# Minibinder mutations against an Xre/MbcA/ParS-like antitoxin

The target is an antitoxin Xre/MbcA/ParS-like toxin-binding domain-containing protein from Pseudomonadota.

Target sequence: MQFATVQPVLARSDLPVITDEEAAALARTTVNLFRGWELTDAEARTLLGDMAQRTWARWKTGDIGRIDRDLRARMAILMGIHKALRYLFADPARGYAWIRKPNAAFAGRSALDVMLRGEITDLIDLRAYLDAERGAW

Starting binder sequence: MKKRKKRKKLTPEEFEELHRIMKKRFGLTKEELKEVIEIISKSYPNLNETVNINGKIVDLMEVWFFLMAYDPDDFGEYDEEEEEE

Modelled complex:
Amino acid sequence: MQFATVQPVLARSDLPVITDEEAAALARTTVNLFRGWELTDAEARTLLGDMAQRTWARWKTGDIGRIDRDLRARMAILMGIHKALRYLFADPARGYAWIRKPNAAFAGRSALDVMLRGEITDLIDLRAYLDAERGAW
Amino acid sequence: MKKRKKRKKLTPEEFEELHRIMKKRFGLTKEELKEVIEIISKSYPNLNETVNINGKIVDLMEVWFFLMAYDPDDFGEYDEEEEEE
Repeated sequence: MQFATVQPVLARSDLPVITDEEAAALARTTVNLFRGWELTDAEARTLLGDMAQRTWARWKTGDIGRIDRDLRARMAILMGIHKALRYLFADPARGYAWIRKPNAAFAGRSALDVMLRGEITDLIDLRAYLDAERGAW
Repeated sequence: MKKRKKRKKLTPEEFEELHRIMKKRFGLTKEELKEVIEIISKSYPNLNETVNINGKIVDLMEVWFFLMAYDPDDFGEYDEEEEEE
């Protein structure tokens, strides 16, 4: 068996590869996702890795600049979370309400509280939880 | 199910950008992309399936995610603000 070159950063098989062009479009999608989740600006910035207030303000107007690898990974995971919620909740509004609801699986915190811890691993953990709920059968 | 407002028409530039992404991601031609967009429009909000377009397996939810980059009303909530053509 030969060593294949793994992804230089992480070899994270559950993170989709996002190209430069896709990243810019997904940034605009992420702004709209967060509007649907009714996030405050502070919450949005936290989920995006403590994004600068100035950068977030520009994103809300569609002014998307350079997008680094961490931010691309965060967006990919957030889209996976959104997809899982749309699968689990036929009515999108119920999924949006669910992210704010206290949950015993999170020690009484909400899914949003989990994401607001601010680490990419918090997003990954939430996505993994939702994927298990989808695949339970 | 919430009633969706009229979807904003993609400008030619927006459609070209979307098509470049969808060609790379799913191998879609422009005509196939238009077909998928129509399917999404008719199927919304039930987008949790794939479709076979000329042998290409297309995840409707993923295409819709990229459509949201151009039209907030495709997010799946009613947005009463008017859209420009």

All structures and binding effects here are computed, not measured.

## F75Y

Binder loop residue F75 rests against target L33, G36 and Y96. Once F75Y is introduced, the binder is predicted to be neither tighter nor weaker than the starting design, which remains the baseline. Tyrosine keeps the G36 contact and makes a backbone hydrogen bond with Y96, but no longer packs against L33 or Y96, possibly an even trade.

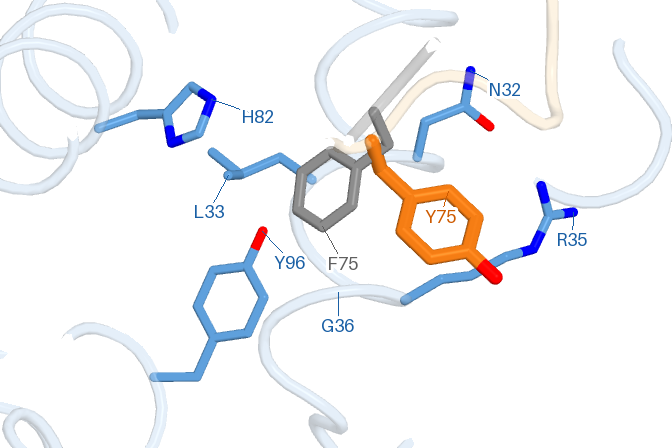
F75Y near target L33, G36 and Y96, with the old side chain gray, the new one orange and target residues blue. Dashes in these pictures mark polar contacts in a single prediction; some don't hold up in repeat predictions, and the text doesn't count them.

## A69M

A69, in binder helix 3, sits against target A25 and R28 and makes backbone hydrogen bonds with R28 and T29. Flagging A69M: predicted to bind far more loosely than the baseline, and dropped. The mutant cannot be placed reliably on the target. Methionine probably needs more room than the facing target helix allows.

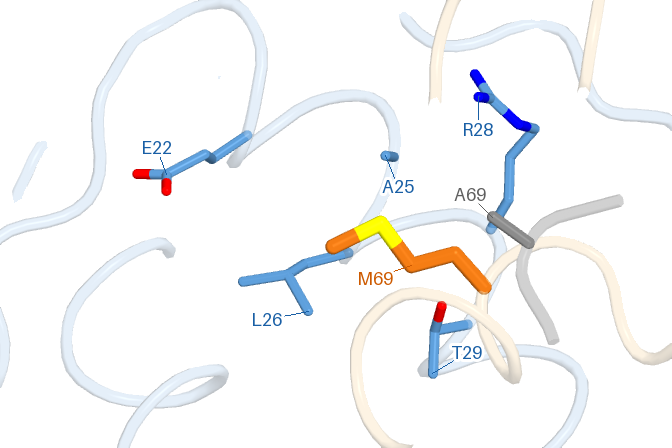
A69M laid onto the earlier pose, beside target A25, R28 and T29.

## F65I

F65, in binder helix 3, touches target M79 and H82 and makes a backbone hydrogen bond with T29. Per the model, F65I probably boosts affinity greatly, and it becomes the baseline. Isoleucine keeps these contacts and adds target K83, although binder E62 loses its K83 salt bridge and binder A69 its backbone bond with R28. A compact, branched side chain may fit here better than a ring.

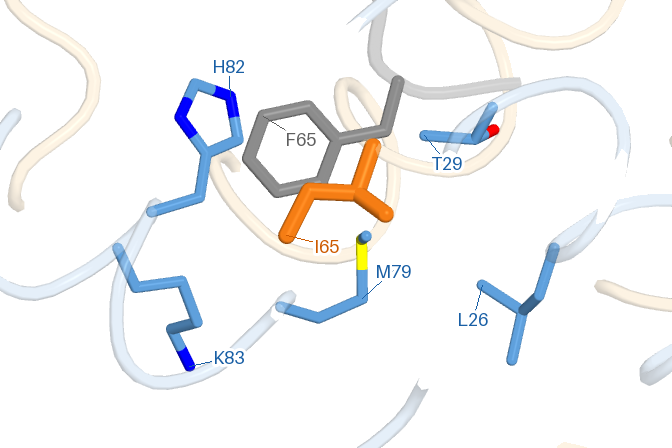
F65I among target T29, M79, H82 and K83.

## Y44L

Binder loop residue Y44 only grazes target R86 and P92. With Y44L in place, predicted binding weakens, so tyrosine stays. Leucine makes no lasting target contact, and packing is lost between binder P45 and target P92 and between binder M68 and target L33. The tyrosine may help position other interface residues.

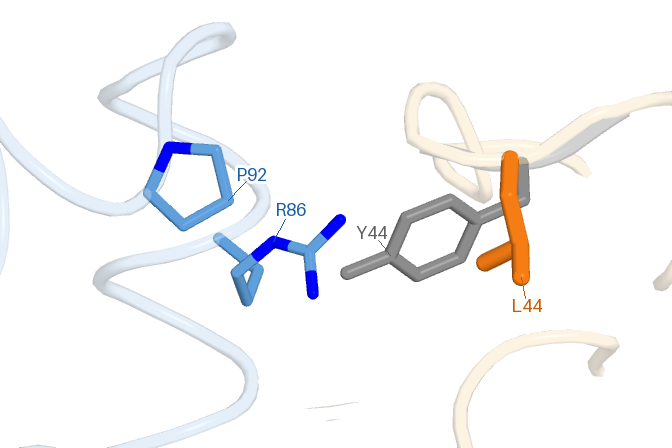
Y44L near target R86 and P92.

## W64H

W64, in binder helix 3, lies against target H82 and R86. Flagging W64H: computed to bind more tightly than the baseline, and carried forward with F65I. Histidine has no persistent target contact, but the binder shifts: its N48 hydrogen-bonds to the target R86 backbone and its M61 reaches H82. Removing the bulky indole may let neighbouring residues settle more favorably.

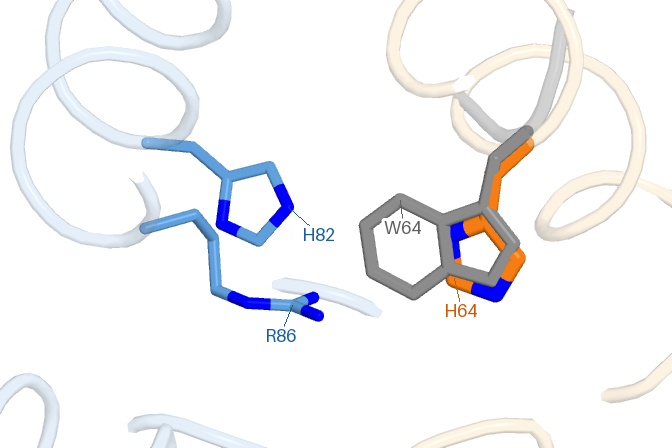
W64H beside target H82 and R86.

## K24R

K24, in binder helix 1, brushes target T19 and E22. In the model, K24R probably raises affinity, and it joins the baseline. The pose adjusts, with arginine lying against T19 and E22, forming a salt bridge with E22 and hydrogen-bonding to the target V17 backbone. Its broad guanidinium group likely engages acid and backbone together more easily than lysine can.

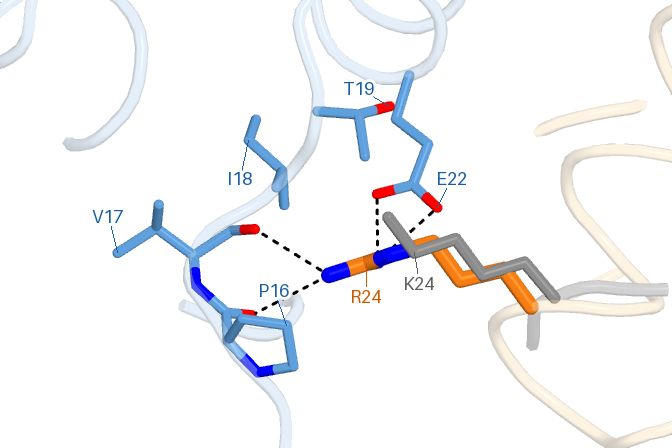
K24R near target V17, T19 and E22.

## I65A

Binder I65 now contacts target M79 and H82, with a backbone hydrogen bond to T29. Once I65A is introduced, the binder is expected to be weaker, so isoleucine stays. Alanine retains only the backbone bond, while binder P45 loses target P92 and binder F75 loses its hydrogen bond with target Y96. Taken with F65I, this suggests that the site needs filling, but by something smaller than phenylalanine.

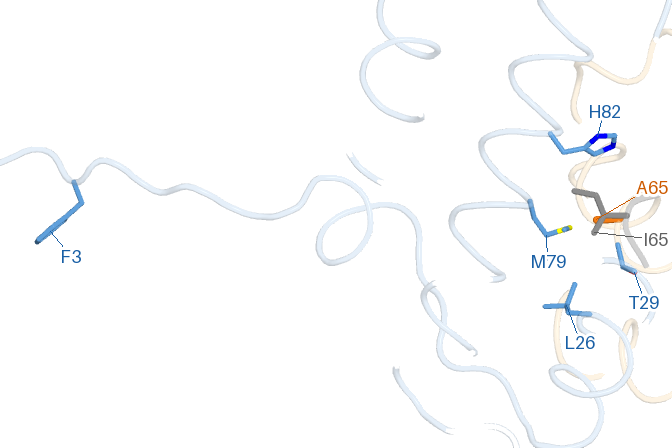
I65A among target T29, M79 and H82.

## D71G

Binder loop residue D71 has no lasting target contact. Flagging D71G: predicted binding is probably indistinguishable from the baseline, which stands. The pose shifts and glycine makes a backbone hydrogen bond with target N32. Binder F75 loses its contact with target G36 and its bond with Y96, perhaps cancelling the gain.

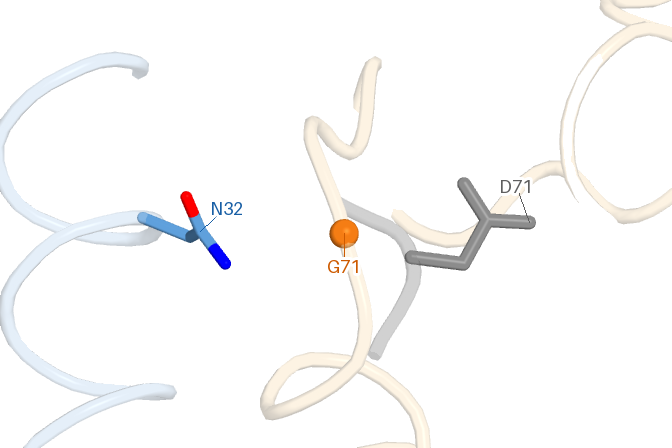
D71G beside target N32.

## E62N

E62, in binder helix 3, forms a salt bridge with target R12. Per the model, E62N probably does not alter affinity, and it is set aside. Asparagine instead hydrogen-bonds to target K83, which binder I65 now touches too, while binder F75 loses its bond with target Y96. One polar contact seems to substitute for another.

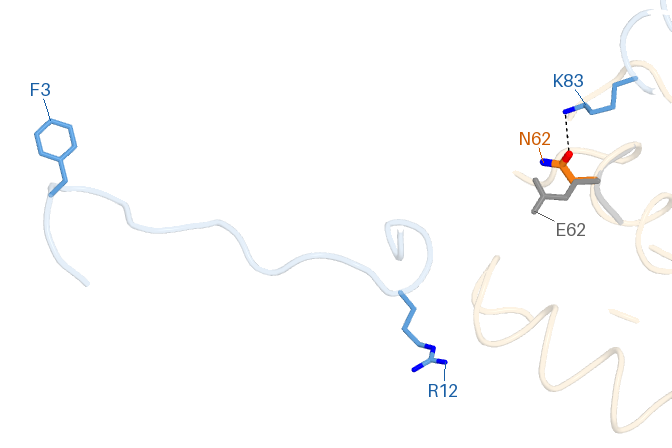
E62N near target R12 and K83.

## F75I

Binder F75 now lies against target N32, L33, G36 and Y96, with a backbone hydrogen bond to Y96. After F75I, modelled binding is neither tighter nor weaker, and the baseline holds. Isoleucine keeps only the backbone bond. The contacts do not explain why losing the packing costs so little.

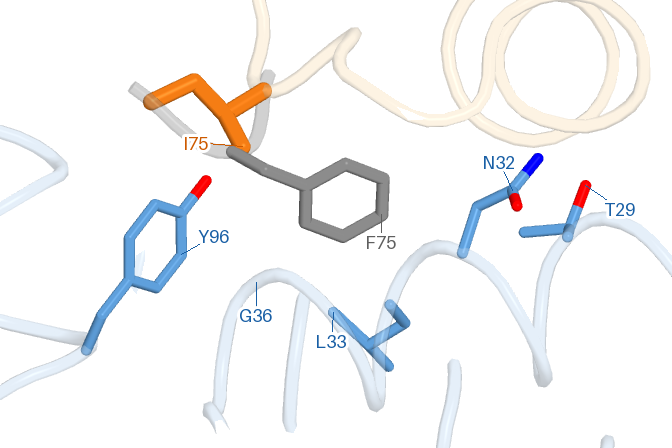
F75I among target N32, L33, G36 and Y96.

## D74P

Binder loop residue D74 does not consistently touch the target. Flagging D74P: probably level with the baseline in predicted affinity, and not kept. Proline meets target N32 and binder P72 gains a backbone hydrogen bond with target R35, but binder F75 loses its bond with target Y96. The loop appears to trade contacts evenly.

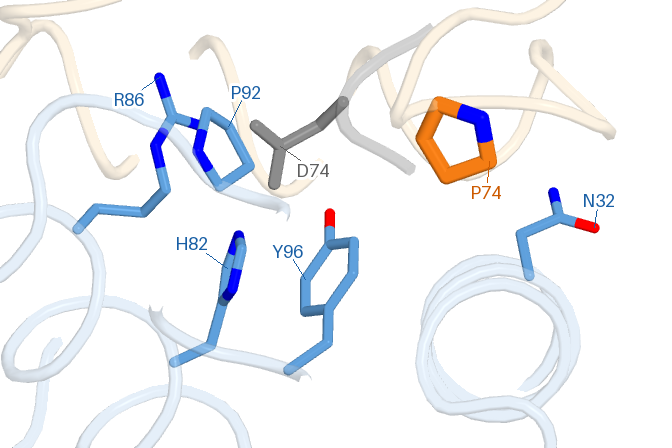
D74P with target N32, H82, R86, P92 and Y96.

## F66L

F66, in binder helix 3, covers target E22, A25 and L26. According to the model, F66L probably leaves affinity unchanged, so phenylalanine remains. Leucine touches only L26, and binder R24 stops packing against E22. A salt bridge gained between binder E62 and target K83 may compensate.

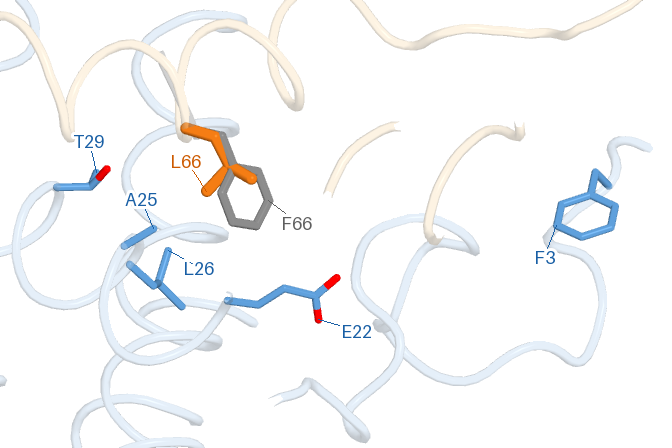
F66L beside target E22, A25 and L26.

## D59A

D59, in binder strand 2, forms a salt bridge with target K83. Once D59A is introduced, predicted binding is no stronger or weaker, and the baseline stays. Alanine loses contact with the target, but binder E62 pairs with K83 and binder I65 touches it, plausibly covering the loss. Binder F75 gives up its bond with target Y96.

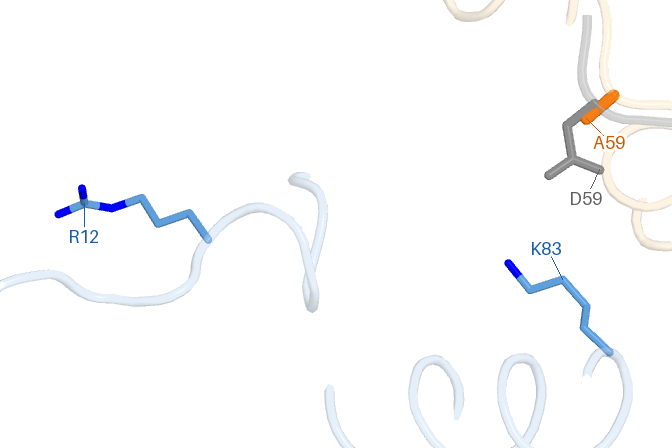
D59A near target R12 and K83.

## D74E

In the baseline, binder D74 lacks a regular target partner. Flagging D74E: expected to bind much like the baseline, and not adopted. Glutamate finds no partner either, suggesting that the extra length offers little. The bond between binder F75 and target Y96 disappears without evident cost.

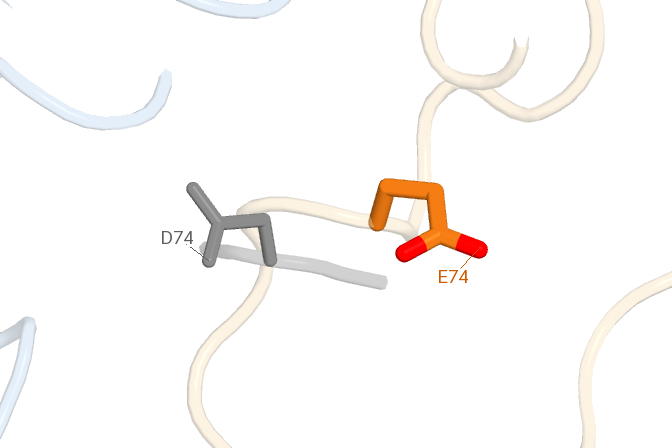
D74E with the old binder laid onto the new pose and no target residue close enough to draw.

## F26W

F26, in binder helix 1, makes glancing contact with target R12. Per the model, F26W probably has no effect on affinity, and it is left out. Tryptophan has no stable target contact. Binder E62 gains packing and a salt bridge with target K83 while binder I21 loses target E21, changes that may balance.

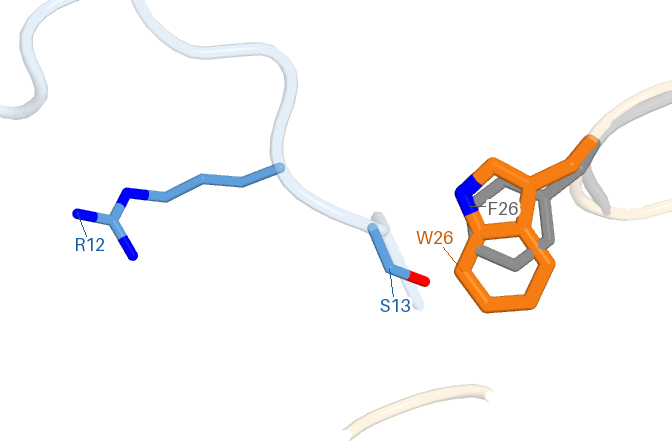
F26W near target R12 and S13.

## D74Y

This mutant puts an aromatic ring in place of binder D74, which has no steady hold on the target. With D74Y introduced, computed affinity stays about the same, as does the baseline sequence, which keeps aspartate. Tyrosine does not engage the target either. Alongside proline and glutamate, this suggests that the side chain here matters little.

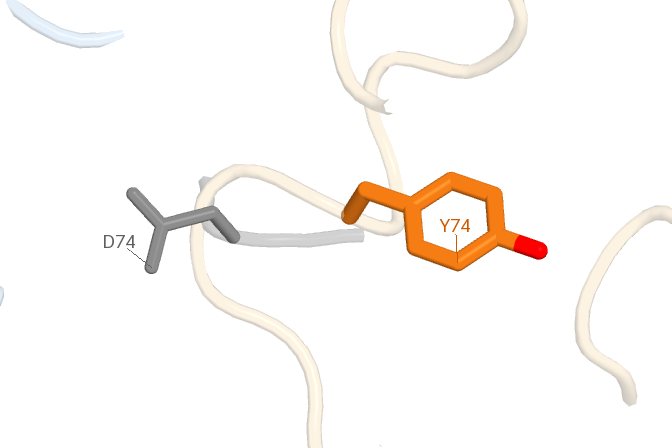
D74Y with the old binder laid onto the new pose and no target residue within drawing range.

## A69L

Binder A69 still nestles against target A25 and R28, with a backbone hydrogen bond to T29. Flagging A69L: predicted to be far looser than the baseline, and discarded. No dependable bound arrangement emerges, so new contacts cannot be read. As with methionine, the likely cause is excess bulk where the helices approach closely.

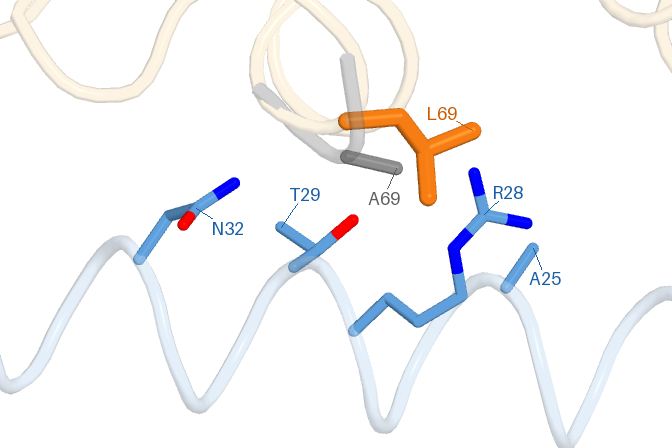
A69L beside target A25, R28, T29 and N32.

## E77D

Binder loop residue E77 makes no sustained target contact. In the model, E77D probably does not change affinity, and glutamate is retained. Aspartate touches target P92 and Y96, and binder P72 gains a backbone hydrogen bond with target R35. These added contacts do not account for the unchanged result.

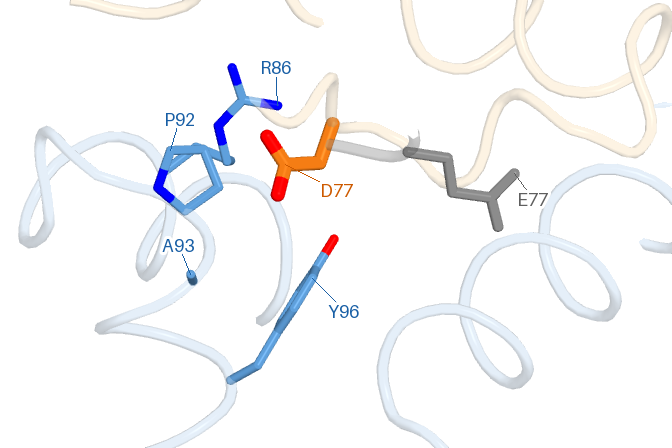
E77D near target P92 and Y96, with the old binder laid onto the new pose.

## N48T

Binder loop residue N48 leans on target Y87. Once N48T is introduced, the binder is predicted to hold about as tightly, and the baseline is unchanged. Threonine also touches Y87, so either small polar side chain seems adequate.

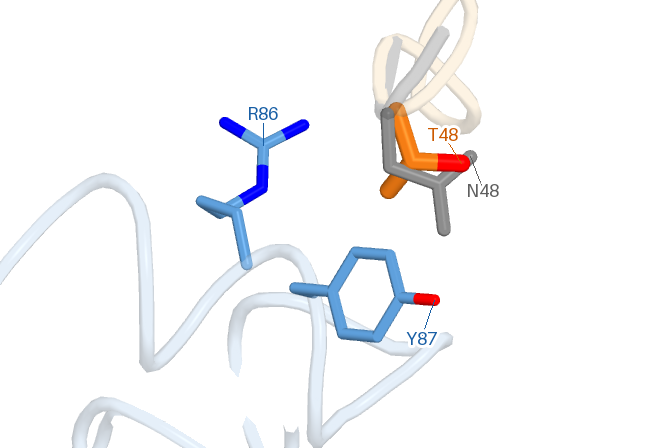
N48T beside target R86 and Y87.

## K24R+W64H+F65I

The best design carries K24R+W64H+F65I. It is predicted to bind far better than the start, with a confidently modelled interface.

Final binder sequence: MKKRKKRKKLTPEEFEELHRIMKRRFGLTKEELKEVIEIISKSYPNLNETVNINGKIVDLMEVHIFLMAYDPDDFGEYDEEEEEE

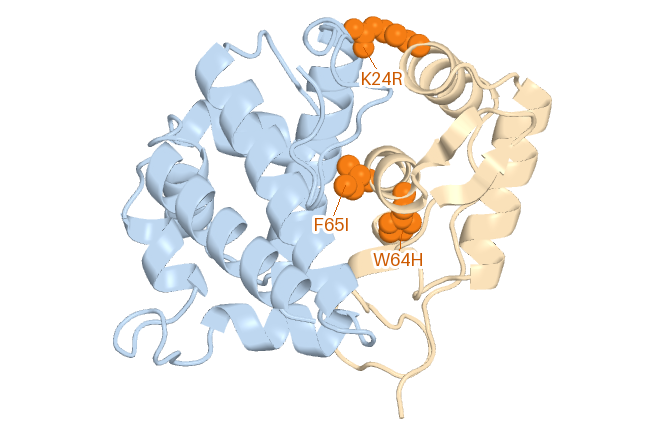
The final complex, with the target pale blue, the binder pale orange and the K24R+W64H+F65I side chains as orange spheres.

## What the predictions favor

The predictions favor careful sizing of side chains along binder helix 3. Position 65 does best with isoleucine against target M79 and H82, ahead of both phenylalanine and alanine. Position 69 favors a small alanine against target A25 and R28, and position 64 prefers histidine to tryptophan, even at the cost of direct contact. Binder M61, F66 and M68 supply the surrounding hydrophobic packing; leucine is tolerated at 66, and the methionines are untested.

On binder helix 1, arginine is favored over lysine at 24, where it reaches target E22 and the V17 backbone. Binder E17, R20 and R25 pair with the opposite charges of target R28, E21 and E22, respectively, though no mutant tests their contribution. The single mutations tried at binder positions 26, 48, 59, 62, 71, 74, 75 and 77 leave predicted affinity about the same, even when contacts appear or vanish.

The changes to avoid, by these predictions, are shrinking binder I65 to alanine, replacing binder Y44 with leucine despite its slight target contact, and above all putting a bulky side chain at binder position 69.